Designing an antibody Fv against a Methanocella protein

The target is a putative gamma-glutamylcyclotransferase from Methanocella, or possibly one domain of it: MSGISSDVFNVFVYGTLMDRARLNSLIKRIPEMHPAKVSGYRQFYDESVGYQNAERDEGSSIRGVLLSGITAQELRTLDHYEGIGEGLYRRVKVRAFTLDKKSWAEAFMYVKN

The starting binder is an antibody Fv: VH: DVQLQESGPGLVKPSQSLSLTCSVTGYSGTSEALWNWIRQFPGNKLEWMGYINYEGSTLYNPSLKNRVSITRDTSKNQFFLKLNSVTAEDTARYYCTRLQLGKAYWGQGTLVTVSA VL: DIVMTQSQKFMSTSVGDRVSITCKASQNVFKRLAWYQQKPGQSPKLLIYSASTRYTGVPDRFTGSGSGTDFTLTINNMKSEDLADYFCQQLVGLNRTFGAGTKLELK

Co-folded model of the target and the binder:
């Protein structure tokens, strides 16, 4: 129906944001983290940015981590880190499968712009 | 073509607030653009001050603590900088910018002198 | 804050020379590094982004290289219009910090 500022979000990460120390330095806490998988994308090292990236590939999947309970403010900080405003990455909606909980969740994921 | 123009008082007394306006022309989208304020001190050092996006969300340089605020007036396509409790160390040329890596725009900059 | 160090404040050069300007980050910034050129009386202009990608209209005599903490802007076949201040900027930290600049001068 409507997105309100009190909503929380899931974010699937597969690169530097999997590091707990980095998460803590960015959002001042370590969020709930679940090993997870996203299908329909492949992960690759992107020489142009010097770290991991993702693109659509129907036969592939990416293993990473689902961050749950991310607030709108925290999402803005993660967007800033991923250079959304500078056009470095873009945020897409995906379905992630949590490997510990064996369940699907809607999540955001950062991909190359 | 996007064009940015800074305006405001060129002279501000210590302990007062510095207030500047950025007027944007040639931009009509609701894109995820970020509108920044950057200043350049005597001696050419550049400092990013913060940005505001089209939705009104802000992010600020932490070293400016609570002194900086950035606001907008979407009806006039304008963005504003307010810097509180200024000292002589705030004397600089102030730029508004859009620094998206594929589309980078800078205003001409406006000199603000902080002096008694 | 991530500190960006341009150890050479001034560089003397001649037309036709190959010039290399360095920038060192205090922590890994991957390839999220931009270079700007600023001529007297003008605003800074973007030259290079993502460490090595030239901005539209930038001549190919300008090349950027490096990753992680050490970056170089190289001008091959230096021309008189290239006399300017050059700044690097990192786009990783919350505070998007700049180097202090390198001024390129004739001689």
């Amino acid at each position: 129906m409507s997105g309100i500022s009190s909503d929380v979000f899931n974010v699937f990460v597969y690169g530097t944001l999997m590091d707990r120390a980095r998460l803590n330095s960015l959002i001042k806490r370590i969020p709930e983290m679940h090993p997870a998988k996203v299908s329909g994308y492949r992960q690759f090292y992107d020489e142009s940015v010097g770290y991991q990236n993702a693109e659509r590939d129907e036969g592939s999947s990416i293993r990473g981590v689902l961050l749950s309970g991310i607030t709108a403010q925290e999402l803005r900080t993660l967007d800033h880190y991923e250079g959304i405003g500078e056009g470095l990455y873009r945020r897409v909606k995906v379905r992630a499968f949590t490997l510990d909980k064996k369940s699907w969740a809607e999540a955001f994921m950062y991909v190359k712009n | 073509d996007v064009q940015l123009q800074e305006s405001g008082p060129g002279l501000v007394k210590p302990s007062q607030s510095l207030s500047l306006t950025c007027s944007v022309t040639g931009y009509s989208g609701t894109s995820e653009a970020l509108w920044n304020w950057i200043r350049q001190f005597p001696g050419n050092k550049l400092e990013w001050m913060g940005y505001i996006n089209y939705e009104g969300s802000t992010l600020y340089n932490p070293s400016l603590k609570n002194r900086v605020s950035i606001t907008r007036d979407t009806s006039k396509n304008q963005f504003f900088l307010k810097l509180n409790s200024v000292t002589a160390e705030d004397t600089a040329r102030y730029y508004c910018t859009r620094l998206q890596l594929g589309k980078a725009y800078w205003g001409q900059g406006t000199l603000v002198t902080v002096s008694a | 804050d991530i500190v960006m160090t341009q150890s050479q404040k001034f560089m003397s050069t001649s037309v036709g020379d190959r010039v290399s300007i360095t920038c060192k980050a205090s922590q890994n910034v991957f390839k999220r590094l931009a270079w700007y050129q600023q001529k007297p009386g003008q605003s800074p202009k973007l030259l290079i982004y993502s460490a090595s990608t030239r901005y539209t209209g930038v001549p190919d005599r300008f090349t950027g290289s490096g990753s992680g903490t050490d970056f170089t802007l190289t001008i091959n076949n230096m021309k008189s219009e290239d006399l300017a201040d050059y700044f690097c900027q990192q786009l990783v930290g919350l505070n998007r910090t700049f180097g202090a600049g390198t001024k390129l001068e004739l001689k």

The site combines target helices, including His80, Tyr81, Gly85 and Glu86, with strand residues Gly50 and Tyr51 and loops bearing Glu47, Ser48, Val49 and Leu88. HC and LC mark the binder's heavy and light chains, each numbered sequentially, and unprefixed residues belong to the target. All structures and binding outcomes here are computed, not measured. Each mutant is compared with the working design, the best so far.

1. With HC Ser57Glu and HC Leu101Arg, the mutant is predicted to bind far more weakly than the working design. No reliable pose emerges. HC Ser57 only grazes Arg76, whereas HC Leu101, in CDR-H3, rests against Glu86 and shares a backbone hydrogen bond with it. Both new charges look complementary to these neighbours, but a nearby opposite charge does not guarantee a fit. Neither edit is kept.

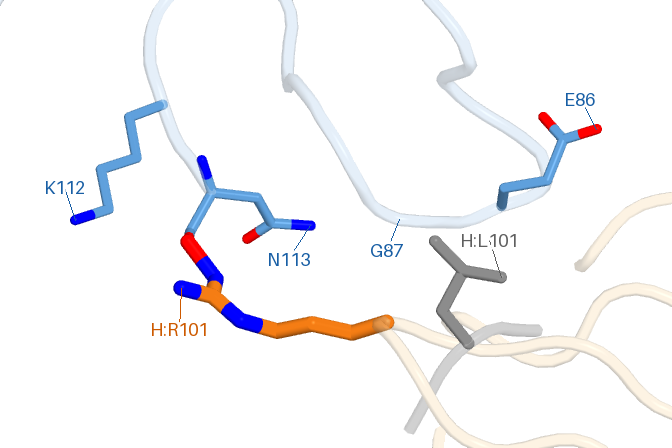
HC Leu101Arg near Glu86 and Gly87, with the old side chain gray, the new one orange and target residues blue. Dashes in these pictures mark polar contacts in a single prediction; a bond that most other predictions lack is treated as absent in the text.

2. Swapping in HC Leu101Met, LC Phe30Tyr and LC Gly93Asn is expected to leave a far weaker binder. The model cannot place it with confidence. The original residues meet Glu86, the Thr16 and Tyr51 pair, and the edge of His80, respectively. Even modest edits can alter packing or backbone freedom, but their effects cannot be separated here, and all are dropped.

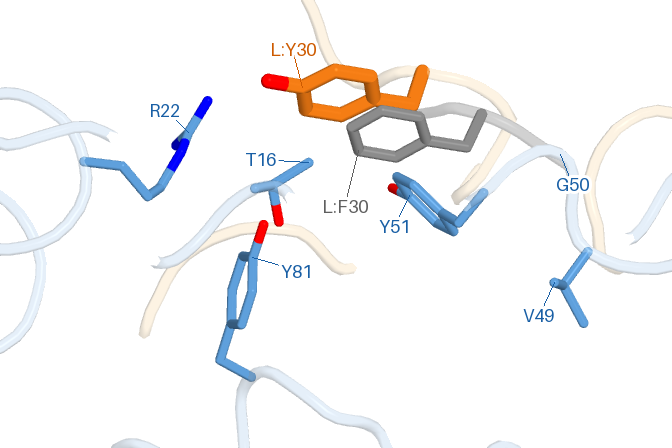
LC Phe30Tyr near Thr16, Arg22 and Tyr51.

3. Once LC Arg32Ser is made, predicted binding becomes far looser. The pose is no longer dependable. In CDR-L1, the arginine lies against Tyr51 and Leu88 and hydrogen-bonds to Tyr51 and the Tyr81 backbone. Serine is probably too short to bridge these parts of the site, so arginine stays.

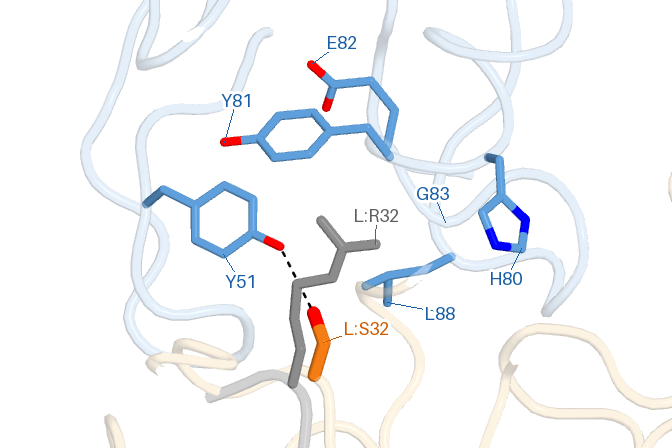
LC Arg32Ser near Tyr51, Tyr81 and Leu88.

4. The mutant carrying HC Gln100Tyr and HC Leu101Asn behaves as a severely compromised binder in the model. It has no trustworthy pose. HC Gln100 merely brushes Gly85 and Glu86, while HC Leu101 sits against Glu86. Added bulk at the first position or lost nonpolar surface at the second could be responsible, and both edits are discarded.

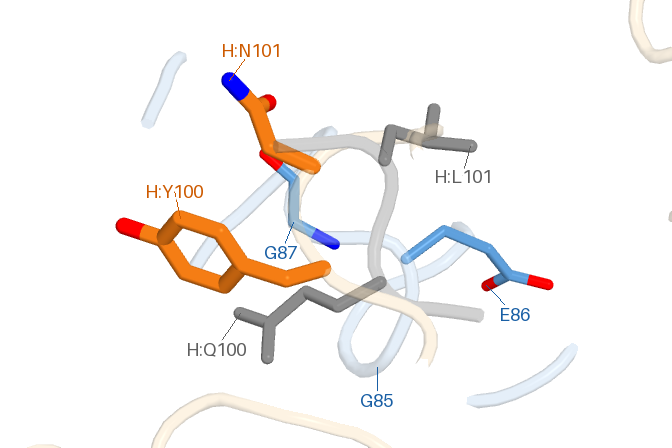
HC Gln100Tyr and HC Leu101Asn near Gly85, Glu86 and Gly87.

5. Combining HC Tyr51Trp, LC Phe30Tyr and LC Arg32Ala gives far weaker predicted binding than the working design. Its placement is uncertain, and it is set aside. Tryptophan lacks the hydroxyl available for HC Tyr51's hydrogen bond to His80, and LC Phe30's ring, which covers Thr16 and Tyr51, acquires a polar tip. Judging by mutant 3, shortening LC Arg32 might suffice to explain the loss.

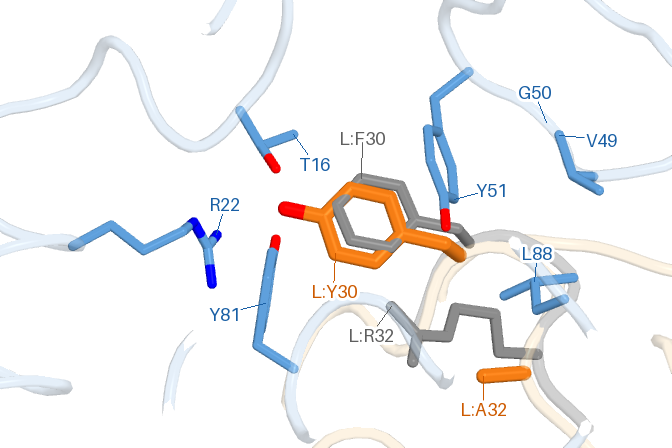
LC Phe30Tyr and LC Arg32Ala, laid onto the earlier design's pose, near Thr16, Tyr51, Tyr81 and Leu88.

6. Introducing LC Ser50Arg is predicted to make a stronger binder. The CDR-L2 serine skims Ser48 and Leu88, and the arginine skims only Ser48, so the contacts do not explain the gain. Positive charge may suit this acidic region, though no new salt bridge appears. This mutant becomes the working design.

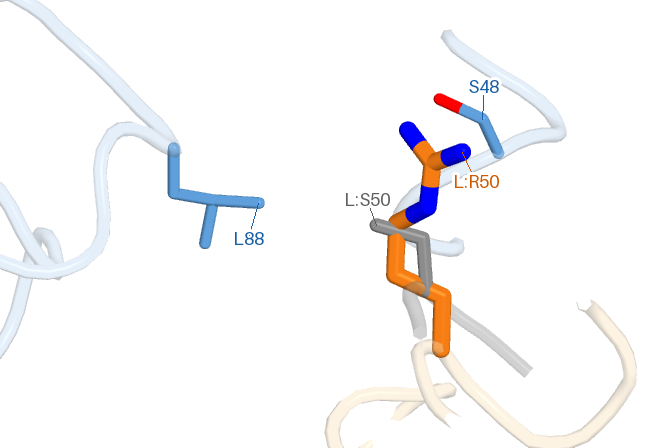
LC Ser50Arg near Ser48 and Leu88.

7. With LC Leu91Trp in place, the binder is expected to hold the target more loosely. Both side chains press against Glu86 from CDR-L3, so the larger ring gains no new partner. Crowding is possible, although the contacts show no clear cause. Leucine remains.

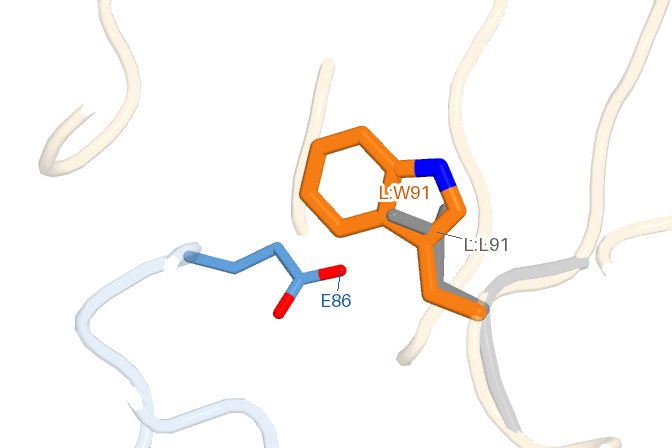
LC Leu91Trp beside Glu86.

8. Mutant LC Lys31Tyr is modelled as a much poorer binder. Lysine forms a salt bridge with Glu47, a hydrogen bond to its backbone and a backbone-to-backbone bond with Val49. Tyrosine preserves the packing on Val49 and Gly50 but loses all these polar links, and an extra hydrogen bond from LC Arg96 to His80 does not compensate. This loop appears to need more than surface coverage, and lysine is retained.

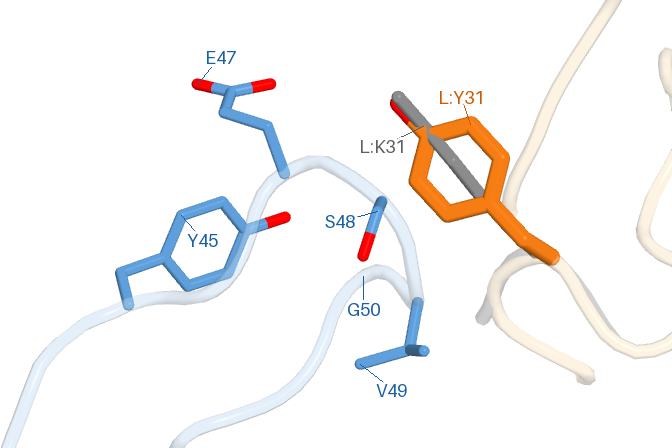
LC Lys31Tyr near Glu47, Val49 and Gly50.

9. Against the working design, HC Leu34Asn with LC Arg96Asn is predicted to bind more weakly. HC Leu34's packing on Gly85 dwindles to a light touch. LC Arg96 bridges to Glu86 and hydrogen-bonds to the His80 backbone, whereas the short, neutral asparagine hardly reaches His80. Hydrogen bonds from LC Lys31, LC Arg32 and LC Leu94 also vanish, suggesting wider loosening. The pair is dropped.

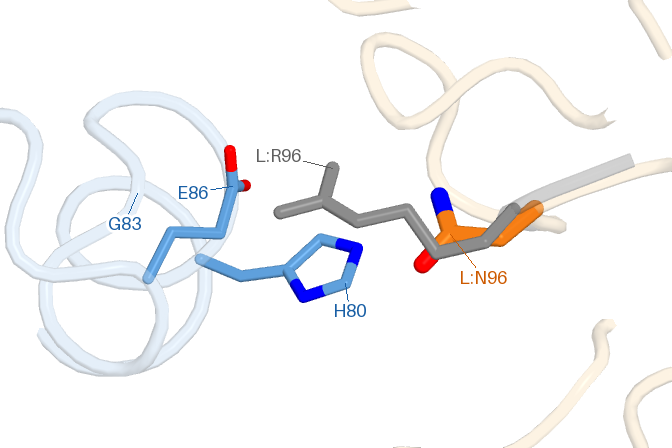
LC Arg96Asn near His80 and Glu86.

10. Substituting LC Phe30Tyr, LC Leu91Ile and LC Leu94Met is expected to leave a weaker binder. Tyrosine keeps Tyr51 but loses Thr16. Isoleucine adds Leu88 to its Glu86 contact, methionine extends from Leu26 to Thr77 and His80, and HC Gly102 gains a backbone bond with Gly85. More contacts need not mean a better fit. The Thr16 loss may matter, but it is not isolated, and none of the edits is kept.

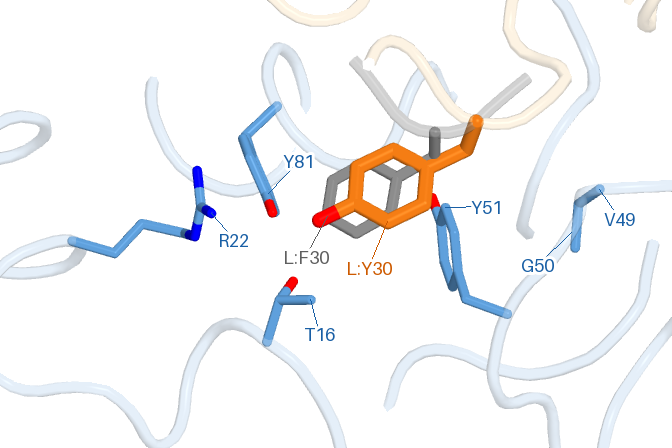
LC Phe30Tyr near Thr16, Arg22 and Tyr51.

11. Once LC Lys31Thr and LC Leu94Ile are introduced, computed binding is far looser. Isoleucine preserves the Leu26 packing and His80 backbone bond and adds Thr77. Threonine hydrogen-bonds to the Val49 backbone but gives up Glu47 and the packing on Val49 and Gly50. As in mutant 8, losing lysine's reach and charge is the likelier cause. The working design stands.

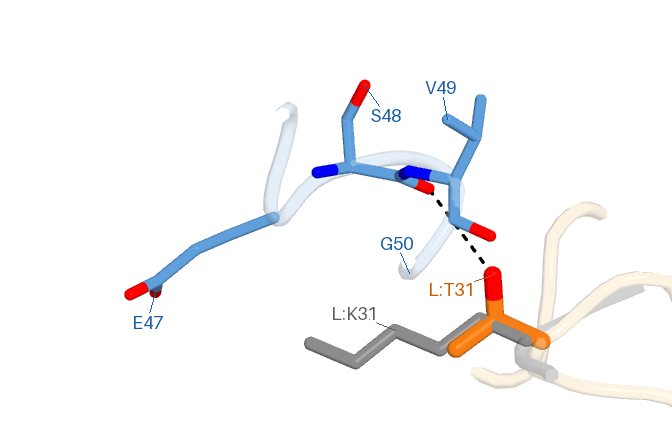
LC Lys31Thr near Glu47, Val49 and Gly50.

12. The mutant with HC Leu99Tyr and HC Leu101Val behaves as an improved binder in the prediction. Tyrosine packs against Glu86, which HC Leu99 scarcely reached. Valine keeps the backbone bond with Glu86 and now contacts both Glu86 and Leu88, where leucine in the working design packs only on Leu88. HC Ala33 gains a backbone bond with Gly85, HC Leu34 meets Glu86, and LC Arg50 settles onto Ser48. Together the edits seem to seat the heavy chain more snugly, and both are carried forward.

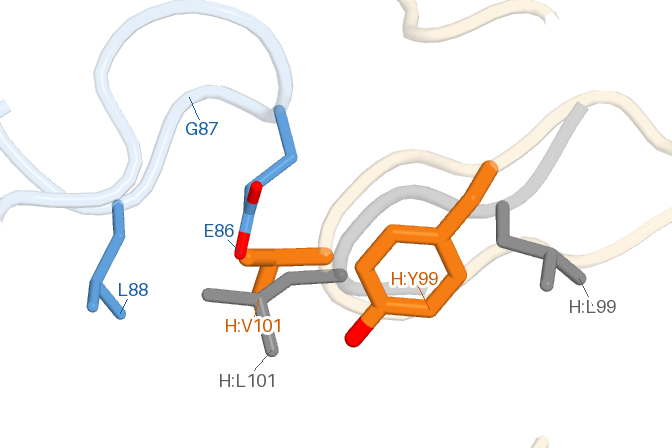
HC Leu99Tyr and HC Leu101Val near Glu86, Gly87 and Leu88.

13. LC Val92Ile and the working design are predicted to bind about equally well. Both branched, nonpolar side chains lie against Tyr81, so the extra carbon seems tolerated. A hydrogen bond appears between HC Glu32 and Asn113 without evident benefit. Valine stays.

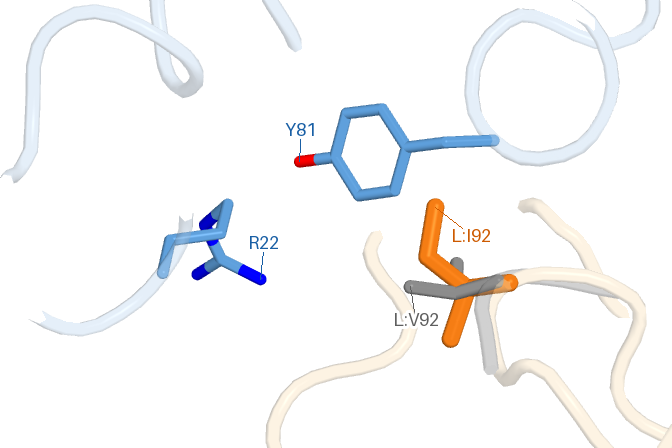
LC Val92Ile near Arg22 and Tyr81.

14. Swapping in LC Phe30Gln, LC Lys31Ile and LC Arg96Pro is expected to leave a far weaker binder. No convincing pose is found. The edits remove the ring lying on Thr16, Gly50 and Tyr51, along with the charges paired with Glu47 and Glu86. Proline also constrains the backbone. Any of these could contribute, and all are abandoned.

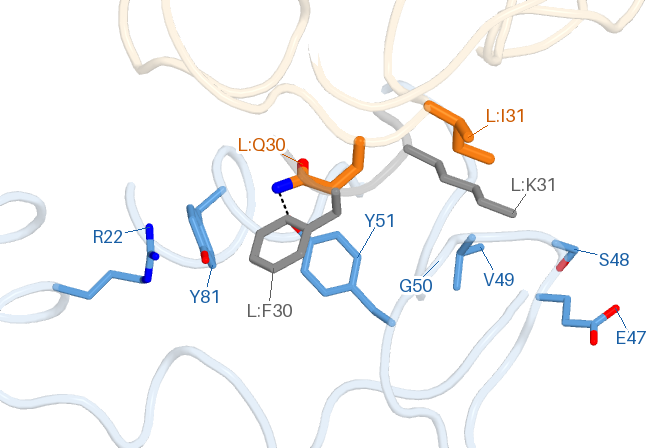
LC Phe30Gln and LC Lys31Ile near Glu47, Val49, Gly50 and Tyr51.

15. With HC Asn53Pro, HC Tyr54His and LC Arg50His installed, the binder is predicted to grip more tightly. Neither original CDR-H2 residue makes steady contact; afterwards the proline just grazes Gly85 and HC His54 remains unengaged. LC His50 packs on Val49 instead of Ser48, suggesting that this position does not require a full positive charge. HC Glu32 gains Gly87 and Asn113, and LC Phe30 reaches Arg22, while HC Trp48 and LC Gly93 lose contacts with His80 and LC Val92 leaves Tyr81. Proline may help by shaping its loop, but no edit can claim sole credit. All three enter the working design.

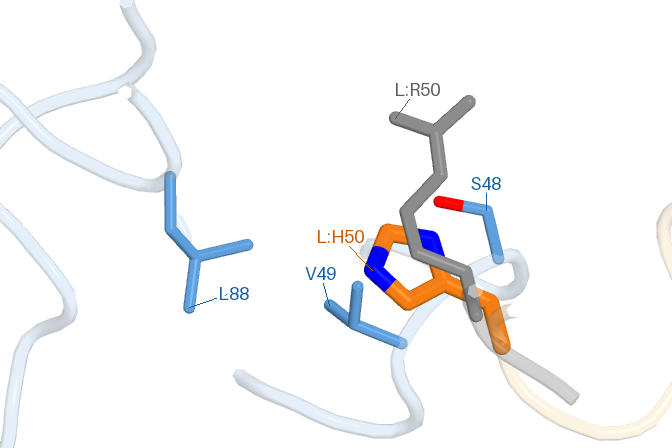
LC Arg50His near Ser48, Val49 and Leu88.

16. Mutant LC Arg32Tyr is modelled as a badly compromised binder. It yields no credible pose and is not kept. In the working design, the arginine lies on Tyr51 and Leu88 and forms a salt bridge with Glu86. Since tyrosine, like serine, cannot replace it, bulk alone seems insufficient without a flexible, positively charged side chain.

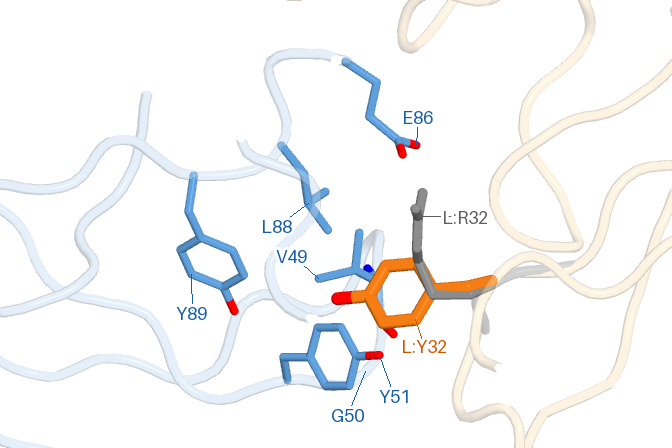
LC Arg32Tyr, laid onto the earlier design's pose, near Tyr51, Glu86 and Leu88.

The best design is mutant 15, with a confidently modelled interface and far better predicted binding than the start. It carries HC Asn53Pro, HC Tyr54His, HC Leu99Tyr, HC Leu101Val and LC Ser50His: VH: DVQLQESGPGLVKPSQSLSLTCSVTGYSGTSEALWNWIRQFPGNKLEWMGYIPHEGSTLYNPSLKNRVSITRDTSKNQFFLKLNSVTAEDTARYYCTRYQVGKAYWGQGTLVTVSA VL: DIVMTQSQKFMSTSVGDRVSITCKASQNVFKRLAWYQQKPGQSPKLLIYHASTRYTGVPDRFTGSGSGTDFTLTINNMKSEDLADYFCQQLVGLNRTFGAGTKLELK

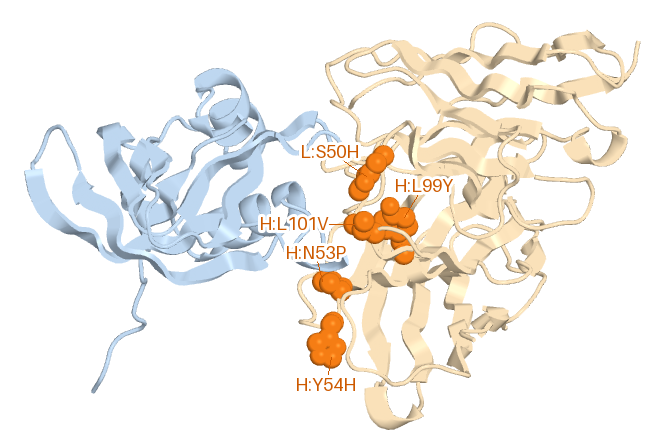
The final complex, with the target pale blue, the binder pale orange and side chains that differ from the start as orange spheres.

For this target, the predictions favor long, positive side chains facing its glutamates: LC Lys31 at Glu47, and LC Arg32 and LC Arg96 at Glu86. The evidence is clearest for the first two, which were each edited alone. Around Gly85, Glu86 and Leu88, they favor close packing from HC Leu34, aromatic HC Tyr99 and compact, nonpolar HC Val101, supported by backbone hydrogen bonds. The favored design also keeps LC Phe30 over Thr16 and Tyr51, HC Tyr51 hydrogen-bonded to His80, and LC Leu94 against Leu26 and His80, though none was tested alone.

There is room for variation at LC position 50, where arginine and histidine both feature in predicted gains, and at LC position 92, which accepts valine or isoleucine. The predictions argue against neutralizing the three basic residues or placing tryptophan at LC position 91. More tentatively, because these came with other edits, they disfavor tyrosine at LC position 30 and long or polar replacements at HC position 101.